Reading a Binder Residue by Residue on a Bacterial Microcompartment Protein

How does a small protein hold a surface that is greasy in the middle and charged at the rim? The target is a BMC domain-containing protein from Bacteria, of the family that builds the shells of bacterial microcompartments. The site poses a mixed chemical problem: a helix offers phenylalanine, valine and alanine beside acidic side chains, and neighboring strands add leucine, tyrosine, valine and glycine. A binder must bury its own oily side chains against the first group, satisfy the charges, and fit closely where glycine leaves no side chain to grip. All structures here are computed, and each outcome is a calculated shift in binding that nobody has measured.

The target's sequence: MAEQALGLVETLGFVGAVEAGDAALKAARVELKGYELATGGLVTVEIVGGVGAVQAAVEAGATAASQVGQLVSKHVIPRPHEELSKILKKQDKATKPPAEAPETHDDLKRMTVPQLRKLARSTKGIGATGRQISDMRKSDLLERIRTARQKG

The starting binder, a minibinder of 91 residues: GKSKKAKKKLKKEIDKIKKKAKKVLNRFIKRHPKKEALFMLKIAKEYFKYIKEYLADEYEEKGNISFSEAIEMFKKIRDEVLKELKKKINQ

A model of the two together, with the target as the first chain:
């Protein structure tokens, strides 16, 4: 009874997620069971129902998200048994990589301020206390990290 | 000065974001049962929590407004959108 197929439609932005959910619900007899948010405005909508219904819903949802230019990925897992549920529980918090190793300035700019503060606190030669880092603007955090890395 | 211009530009962007969010959520609410509408409202709440820092950073870089000021302005977007649409869902 609790064993249903799982569909995932990942979008970059809220509008794509709404469009995907709208189309999925219209296309098949499915439910919107959950969602995940990730850094950078990524939204994953979780769709459940019979496997054929979920396949149709995910295809319709992905098409709708693509029409507004926000589709990132789609997946259907026909039999997400107990083992898969355990794996999904491991990912129920934001699972994007920690900000500890951004490679470029553009990667740093895409990070959230909390992520940048964590990176700044772990950067040698940052020259700021934890409280000072907590009060810094994003531009200040970026400049401090850049400067500390250049001195190395 | 520049801080006043930056706040004015941010207000215009806030209005655009509110309008777009209200439009897509209103359409969804009209098309789907209350359960699904509340689900989408929850996503909207969490989405605006995550995106506020990116938008605040963009405006801080462009025009001499502090991150804290920008964050407070974006917080209003979330509160206004959720409050208004929650009323519509319950009606």
């Amino acid at each position: 009874m609790a064993e249903q197929a799982l569909g995932l439609v990942e979008t970059l932005g809220f509008v794509g997620a709404v469009e995907a959910g709208d189309a999925a619900l219209k296309a098949a007899r499915v439910e919107l069971k959950g969602y995940e948010l990730a850094t950078g405005g990524l939204v994953t909508v979780e769709i459940v129902g019979g496997v054929g219904a979920v396949q149709a819903a995910v295809e319709a949802g992905a098409t709708a998200a693509s029409q507004v230019g926000q589709l990132v990925s789609k997946h259907v897992i026909p039999r997400p048994h107990e083992e898969l549920s355990k794996i999904l529980k491991k990912q129920d918090k934001a699972t994007k990589p920690p900000a500890e190793a951004p490679e470029t300035h553009d990667d740093l700019k895409r990070m959230t301020v909390p992520q940048l503060r964590k990176l700044a606190r772990s950067t040698k030669g940052i020259g700021a206390t934890g409280r000072q880092i907590s009060d810094m603007r994003k531009s200040d955090l970026l400049e401090r990290i850049r400067t500390a890395r250049q001195k190395g | 000065g520049k801080s006043k211009k930056a706040k004015k530009k941010l207000k215009k962007e806030i209005d655009k974001i509110k309008k777009k969010a209200k439009k897509v959520l209103n359409r969804f609410i009209k098309r789907h049962p209350k359960k699904e509408a509340l689900f989408m409202l929850k996503i909207a709440k969490e989405y605006f929590k995550y995106i506020k820092e990116y938008l605040a950073d963009e405006y801080e870089e462009k025009g001499n407004i502090s991150f804290s000021e920008a964050i407070e302005m974006f917080k209003k977007i979330r509160d206004e959108v959720l409050k208004e649409l929650k009323k519509k869902i319950n009606q």

In the starting model, two binder helices do most of the work. From helix 1, Val24 and Phe28 pack on the target's Val18, while Arg27 and Arg31 form salt bridges with the target's Glu19 and Asp22. From helix 2, Phe39 covers Leu32, Gly34 and Tyr35 of the target, and Tyr47 reaches Phe14 and Val43. Each mutant below is compared with the template, the running design at that point.

Rate Ile43Leu plus Phe67Tyr as positive, negative or null for predicted affinity. In the template, Ile43 on helix 2 packs on the target's Phe14 and Tyr35, and Phe67 on helix 3 packs on Val113.

Positive, most likely, by a plain margin, and both edits are carried into the template. Leu43 keeps its two partners and adds the target's Val43; Tyr67 stays on Val113. Leucine's differently branched side chain may suit this greasy spot, but the two edits are not separated.

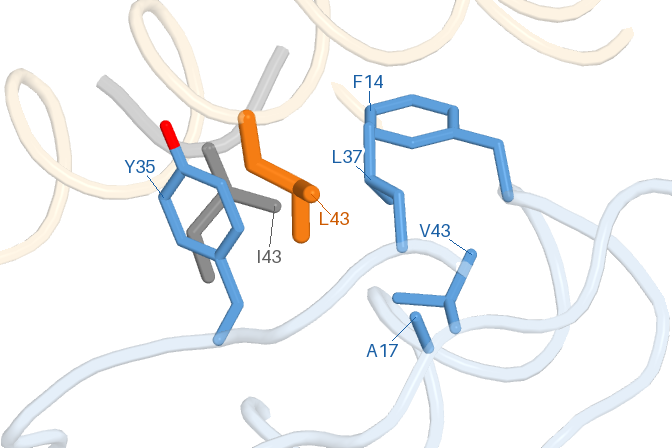
Ile43Leu in close-up, with the old side chain gray, the new one orange and the target's Phe14, Ala17, Tyr35, Leu37 and Val43 blue. The close-ups each come from a single predicted structure, whose polar contacts are dashed; only those that persist from model to model count as bonds in the text.

A basic question: what do Met40Phe, Ala44Leu and Tyr50Asn do to predicted affinity? All three sit on helix 2. Met40 packs on the target's Val18, Ala44 on Phe14, and Tyr50 on Ala38 and Thr112, with a hydrogen bond to the backbone of Gly40.

They raise it, plainly, and the trio joins the template. Phe40 now covers Phe14, Ala17, Val18, Gly21 and Leu32; Leu44 stays on Phe14; Asn50 makes only glancing contact. The larger oily surface at 40 probably outweighs what is given up at 50, though no single edit can claim the gain.

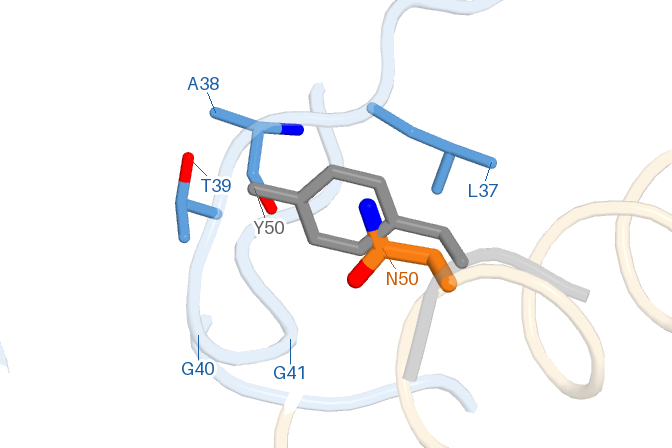
Tyr50Asn near the target's Leu37, Ala38, Thr39, Gly40 and Gly41, with the old binder laid onto the new pose.

Statement: Phe28Asn, Glu46Val and Ile51Thr together would impair recognition of the target. True? Phe28 packs on the target's Val18, Asp22 and Leu25, Glu46 on Tyr35 and Leu37, and Ile51 merely grazes Gly40 and Gly41.

True, recognition is predicted to be badly impaired, and the template stands. The model settles on no dependable pose, so new contacts cannot be read. A likely contributor is Asn28, small and polar where an oily ring had been.

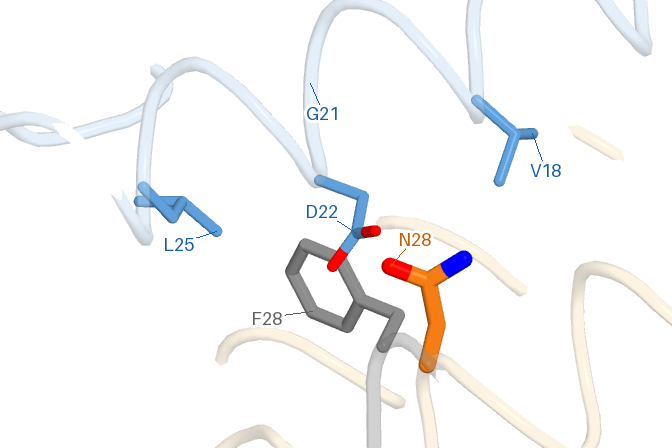
Phe28Asn beside the target's Val18, Gly21, Asp22 and Leu25.

Given Leu25Phe, Glu36Gln, Phe39Trp and Glu61Ala, would the binder be expected to hold the target more firmly? Leu25 brushes Phe14, Glu36 packs on Leu25 of the target, Phe39 packs on Leu32, Gly34, Tyr35 and Val45, and Glu61 touches nothing steadily.

No, far less firmly, so the template is unchanged. Phe25 and Gln36 keep the old contacts, but Trp39 loses Val45, while the binder's Val24 and Phe40 lose Phe14 and Lys42 loses Tyr35. Glu46 gains a hydrogen bond to Tyr35. Tryptophan may be too bulky for the space Phe39 fills, though four edits share the result.

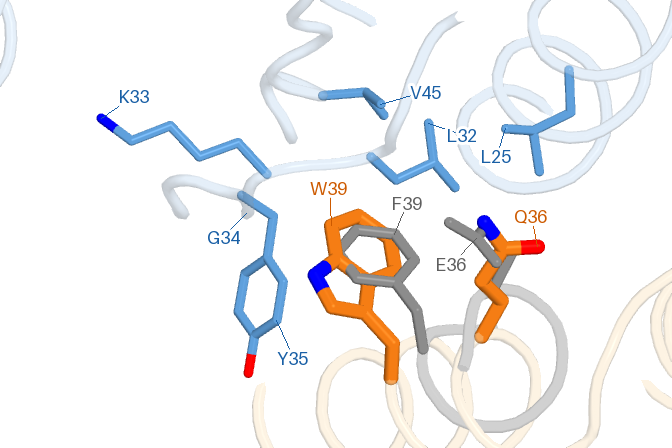
Phe39Trp and Glu36Gln with the target's Leu25, Leu32, Lys33, Gly34, Tyr35 and Val45.

I'm planning to introduce Phe28Met, Leu43Ala, Tyr47Gln and Glu53Asp. What happens to predicted binding? Phe28 has the partners already described, Leu43 packs on the target's Phe14, Tyr35 and Val43, Tyr47 packs on Gly13, Phe14, Gly41 and Val43, and Glu53 has no steady contact.

Binding decreases sharply in the prediction, and none of the four is kept. No reliable pose emerges. Ala43 and Gln47 together strip oily surface from the area facing Phe14 and Val43, which probably hurts; the share of each edit is unknown.

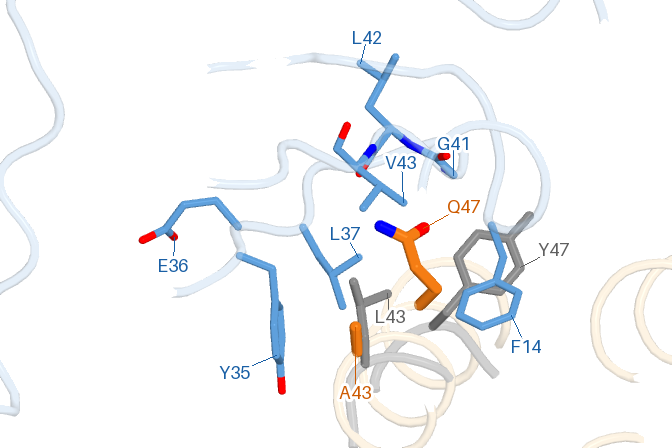
Tyr47Gln and Leu43Ala near the target's Phe14, Tyr35, Glu36, Leu37, Gly41, Leu42 and Val43, with the variant laid onto the earlier design's pose.

Rate Glu36Arg, Phe40His and Leu44Asn as positive, negative or null for predicted affinity. Glu36 packs on the target's Leu25, Phe40 on Phe14, Ala17, Val18, Gly21 and Leu32, and Leu44 on Phe14.

Negative, most likely, and strongly so; the template remains. Again the model gives no trustworthy pose. Two oily side chains facing Phe14 become more polar, a plausible cause, while Glu36Arg also reverses a charge.

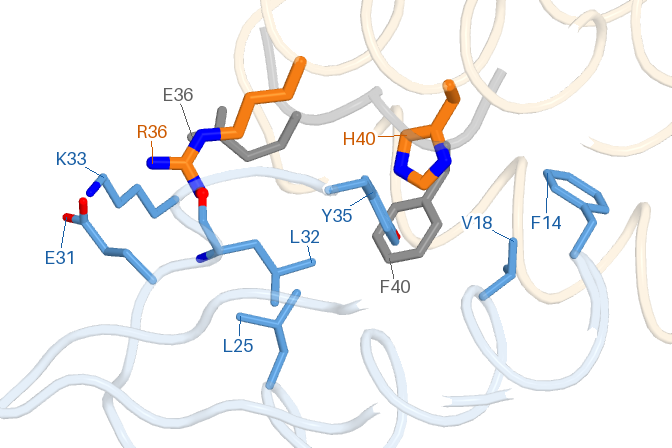
Phe40His and Glu36Arg with the target's Phe14, Val18, Leu25, Glu31, Leu32, Lys33 and Tyr35.

What, simply put, do Val24Ile, Arg27Lys and Lys42Tyr do to predicted affinity for the target? Val24 packs on Phe14, Val15, Val18 and Glu19, Arg27 forms a salt bridge with Glu19, and Lys42 packs on Tyr35.

They reduce it greatly, and the template is kept. With no confident placement of the mutant, the contacts don't explain the loss. Lysine preserves the positive charge at 27, so charge alone is not the answer; the extra bulk of Ile24 is one possibility.

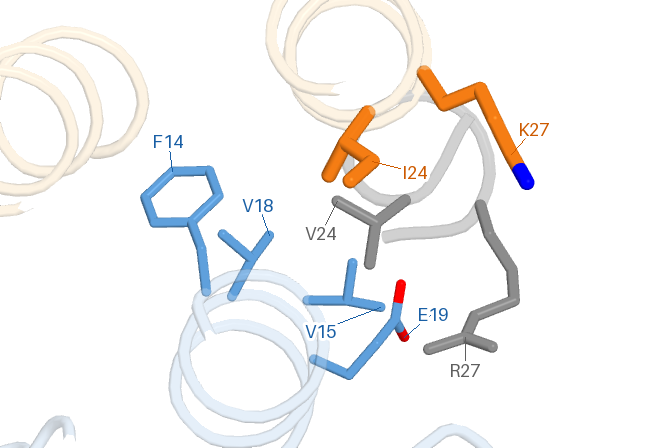
Val24Ile and Arg27Lys beside the target's Phe14, Val15, Val18 and Glu19.

Leu25His with Ile51Phe would impair recognition of the target: true or not? Both old residues are peripheral, Leu25 just reaching Phe14 and Ile51 skimming Gly40 and Gly41.

True, by a large predicted margin, and the template carries on as it was. No pose can be trusted here either. Light contacts in the template gave little warning of such a loss, and the two edits are not told apart.

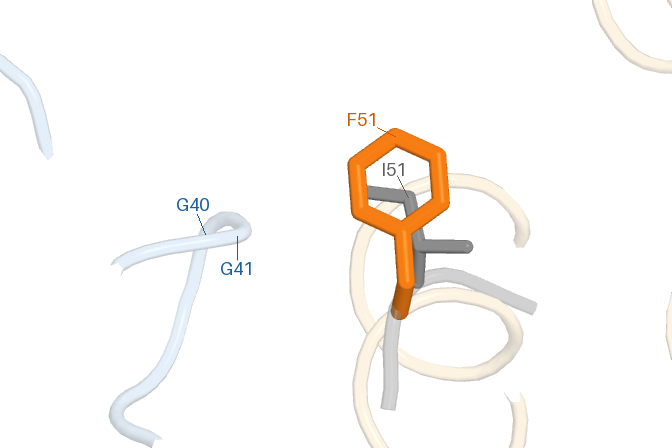
Ile51Phe near the target's Gly40 and Gly41, with the variant laid onto the earlier design's pose.

With Phe28Tyr, Glu36Phe and Asp57Val in place, would the binder be predicted to grip more tightly? Phe28 packs on the target's Val18, Asp22 and Leu25, Glu36 on Leu25, and Asp57 on Pro114.

No, much less tightly, and the template stays put. The pose is unresolved. Tyr28 keeps the ring and adds only a hydroxyl, so if this edit contributes, position 28 may tolerate little added polarity; Phe36 and Val57 could equally be at fault.

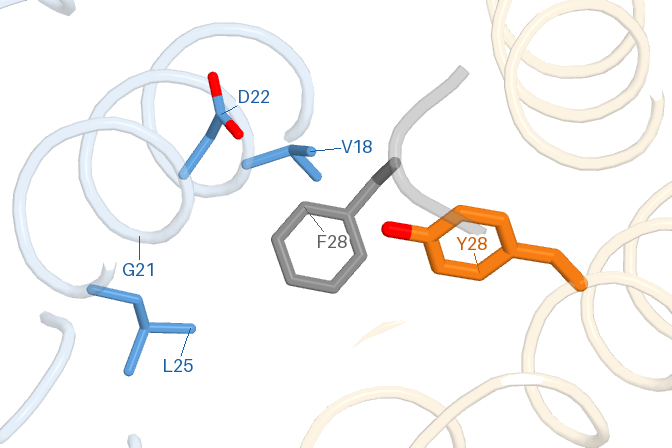
Phe28Tyr beside the target's Val18, Gly21, Asp22 and Leu25, with the variant laid onto the earlier design's pose.

Suppose I introduce Tyr54Asp and Lys75Glu. What happens to predicted binding? Tyr54 on helix 2 packs on the target's Gly40, and Lys75 on helix 3 has no steady contact.

Binding increases plainly, by prediction, and both edits enter the template. Asp54 now hydrogen-bonds to the backbone of Gly40, while Glu75 still touches nothing. The contacts therefore point toward position 54: a short acidic side chain can pair with backbone where the target offers no side chain. That remains an inference, since the edits came together.

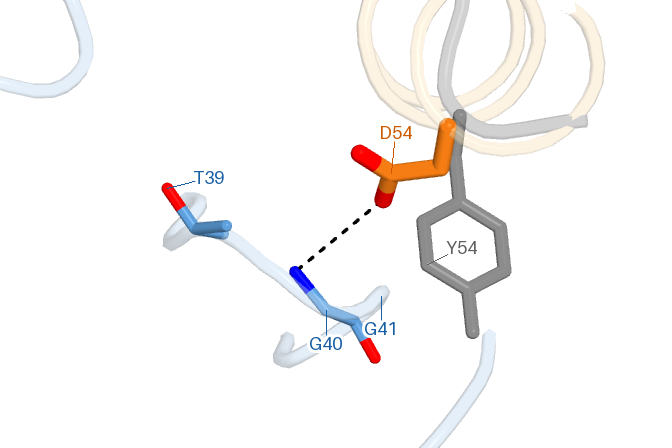
Tyr54Asp near the target's Thr39, Gly40 and Gly41, with the old binder laid onto the new pose.

How would you rate Lys20Asn plus Phe40Leu: positive, negative or null? Lys20 only brushes the target's Val15; Phe40 packs on Phe14, Ala17, Val18, Gly21 and Leu32.

Negative, most likely, and by a wide margin, so the template is retained. Leu40 keeps Phe14 and Val18 but drops the other three, Asn20 has no steady contact, and the binder's Val24 leaves Phe14. Leucine is oily but smaller than phenylalanine, which probably leaves the site less well covered.

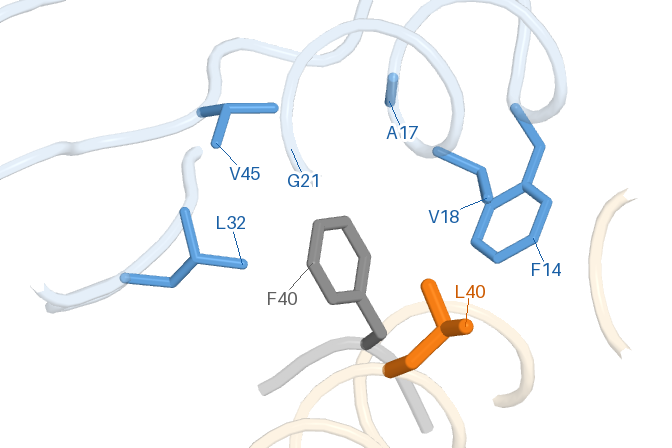
Phe40Leu with the target's Phe14, Ala17, Val18, Gly21, Leu32 and Val45.

What becomes of predicted affinity with Leu44Phe and Asp57Glu? Leu44 packs on the target's Phe14, and Asp57 now has no steady contact.

It falls, plainly though not drastically, and the template holds. Phe44 remains on Phe14 and Glu57 reaches Val113, yet the binder's Ala21, Val24 and Phe40 all lose Phe14. The bulkier ring at 44 may crowd these neighbors.

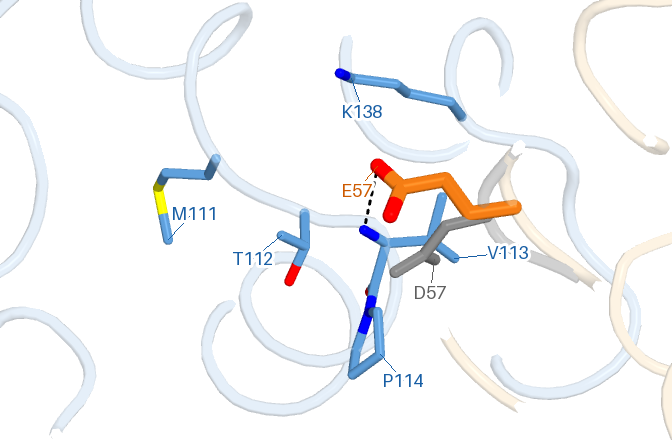
Asp57Glu near the target's Met111, Thr112, Val113, Pro114 and Lys138, with the old binder laid onto the new pose.

Statement: Phe28Ile, Phe40Leu and Tyr67Met would leave recognition unharmed. True? Phe28 packs on the target's Val18, Asp22 and Leu25, Phe40 on its five partners from Phe14 to Leu32, and Tyr67 on Arg121.

Not true; recognition is predicted to suffer heavily, and the template is unaltered. No dependable pose is found. All three edits remove an aromatic ring while staying oily, which suggests that greasiness alone does not suffice, though the blame cannot be divided.

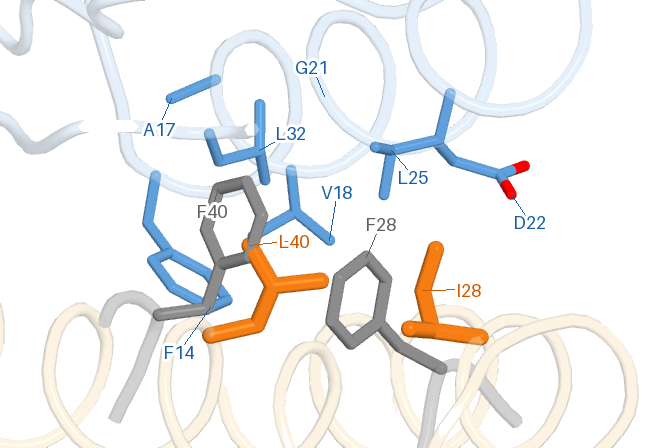
Phe40Leu and Phe28Ile with the target's Phe14, Ala17, Val18, Gly21, Asp22, Leu25 and Leu32.

Would Val24Ala, Ile51Arg, Asp57Phe and Asn64Gly be expected to make the binder hold on more firmly? Val24 packs on the target's Phe14, Val15, Val18 and Glu19. Ile51 barely meets Gly41, and Asp57 and Asn64 have no steady contact.

Yes, plainly more firmly, and all four go into the template. Ala24 keeps Val15 and Val18 but gives up Phe14 and Glu19; Arg51 still only skims the glycines; Phe57 gains packing on Ser139; Gly64 touches nothing. New contact at 57 may help, but which edit matters is not isolated.

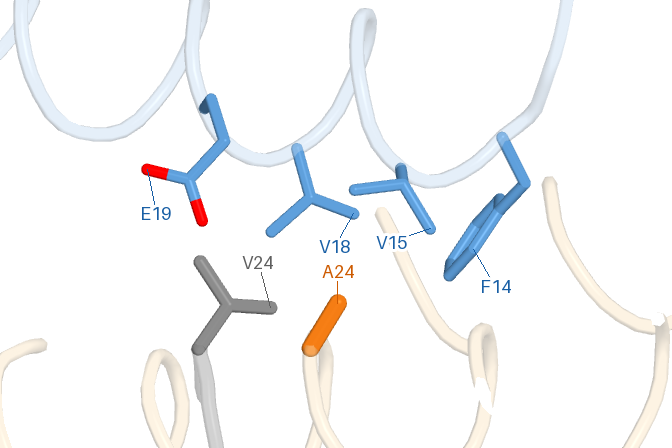
Val24Ala beside the target's Phe14, Val15, Val18 and Glu19.

If Phe39Leu, Leu44Val and Glu46Pro go in, what happens to predicted binding? Phe39 packs on the target's Leu32, Gly34, Tyr35 and Val45, Leu44 on Phe14, and Glu46 on Tyr35.

Binding drops a long way, and the template stays. Leu39 loses Tyr35 and Val45, Val44 keeps Phe14, and Pro46 shifts to Leu37. Ala24 loses Val15, and Phe40 loses Phe14 and Gly21. Gains by Phe28 on Gly21 and by Glu36 on Leu32, including a backbone hydrogen bond, do not compensate. Proline tends to disrupt a helix, so Pro46 is a likely suspect.

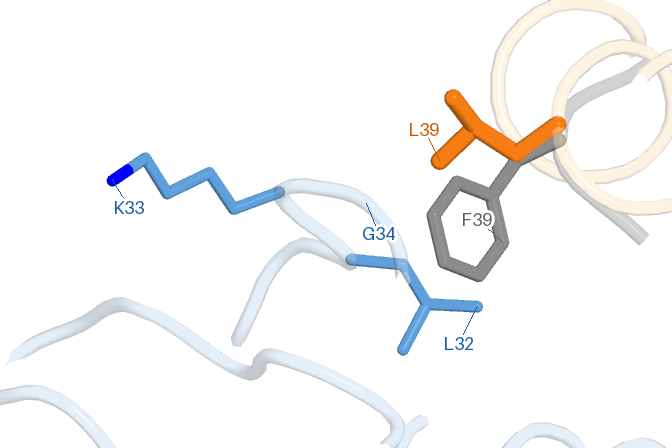
Phe39Leu with the target's Leu32, Lys33 and Gly34, with the old binder laid onto the new pose.

Rate Phe39Leu plus Phe57Tyr for predicted affinity. Phe39 has the same four partners as before, and Phe57 packs on the target's Ser139.

Negative, most likely, by a plain margin; neither edit is adopted. Leu39 loses only Val45, but Tyr57 has no steady contact and Tyr47 leaves Val43. Asp54 trades its Gly40 hydrogen bond for a salt bridge with Lys118. Glu36 gains Leu32, and Glu46 a hydrogen bond to Tyr35. Leucine's smaller surface at 39 may be part of the cost.

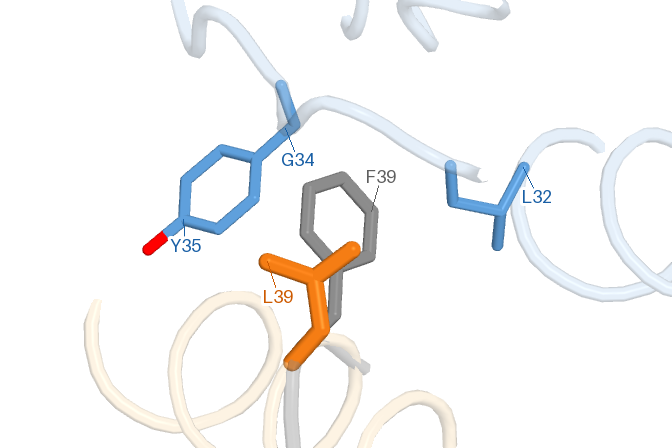
Phe39Leu with the target's Leu32, Gly34 and Tyr35, with the old binder laid onto the new pose.

And what do Phe39Ala and Asn50Ser do to predicted affinity? Phe39 packs as before, while Asn50 just touches the target's Leu37, Ala38 and Thr112.

They reduce it severely, and the template is untouched. Ala39 scarcely reaches Tyr35 and Ser50 has no steady contact. Lys42 and Glu46 also lose Tyr35, and Asp54 loses Gly40. Alanine is probably too small to fill the space of the lost ring.

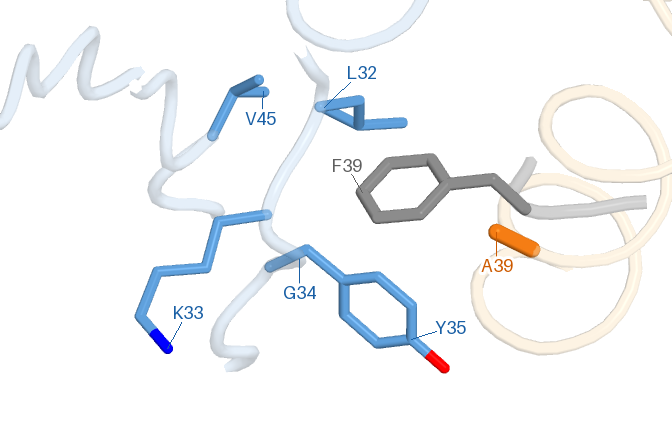
Phe39Ala with the target's Leu32, Lys33, Gly34, Tyr35 and Val45.

Statement: Lys42Tyr with Phe57Leu would impair recognition of the target. True? Lys42 packs on Tyr35, and Phe57 packs on Ser139.

Not true; recognition is predicted to hold about steady, and with no gain the template stays. Tyr42 now only grazes Tyr35 and Leu57 only grazes Lys118. Both contacts weaken at little predicted cost, so neither seems critical, unless one edit offsets the other.

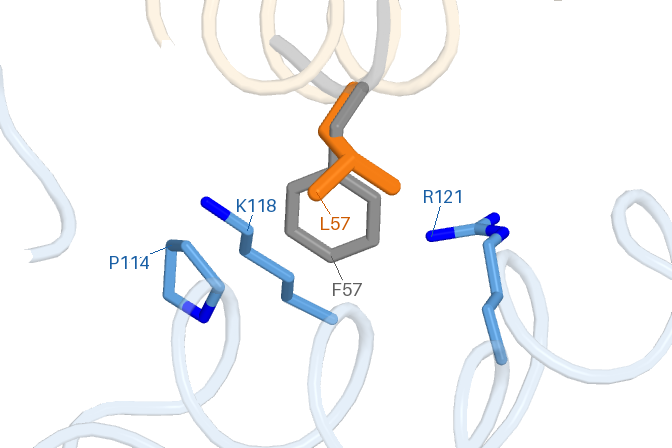
Phe57Leu near the target's Pro114, Lys118 and Arg121, with the old binder laid onto the new pose.

The overall best is thus the template formed with Val24Ala, Ile51Arg, Asp57Phe and Asn64Gly, predicted to bind far better than the starting design: GKSKKAKKKLKKEIDKIKKKAKKALNRFIKRHPKKEALFFLKLLKEYFKNRKEDLAFEYEEKGGISYSEAIEMFEKIRDEVLKELKKKINQ

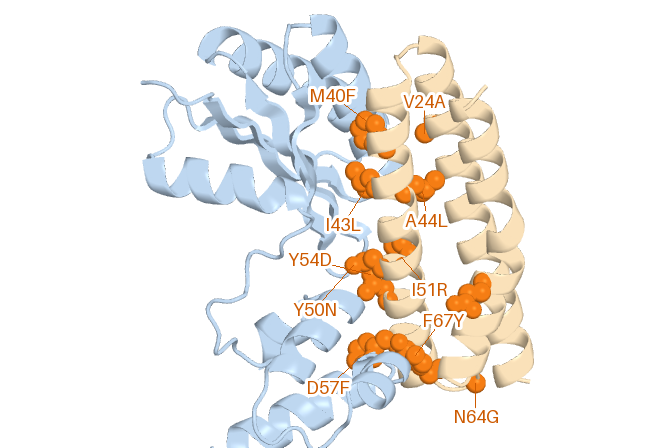
The whole final complex, with the target pale blue, the binder pale orange, and the side chains that differ from the start shown as orange spheres.

What does this target want from a binder? The predictions favor a broad oily face on helix 2. Phenylalanine at 39 and 40 stands out: tryptophan, leucine and alanine at 39, and histidine and leucine at 40, all came with losses, though always alongside other edits. Leucine at 43 and 44 suits the region around the target's Phe14; at 44, asparagine, phenylalanine and valine each appeared in weaker mutants. Tyr47 spans Phe14 and Val43, and its one replacement, glutamine, came in a failing group.

On helix 1, Phe28 looks demanding, since asparagine, methionine, tyrosine and isoleucine all accompanied large losses. Position 24 accepts alanine, while isoleucine appeared only in a mutant that fared badly. Arg27 and Arg31 answer the acidic Glu19 and Asp22, and Glu60 answers Arg137; these pairings are sensible to keep, though they were hardly tested. At the glycine stretch, a short acceptor such as Asp54 is favored over a bulky ring.

The predictions advise against polar or undersized replacements in the oily core, extra bulk at 39 or 44, and proline at 46. Positions 42 and 57 seem more forgiving. Because every mutant carried several edits, these are leanings to test one residue at a time, not settled rules.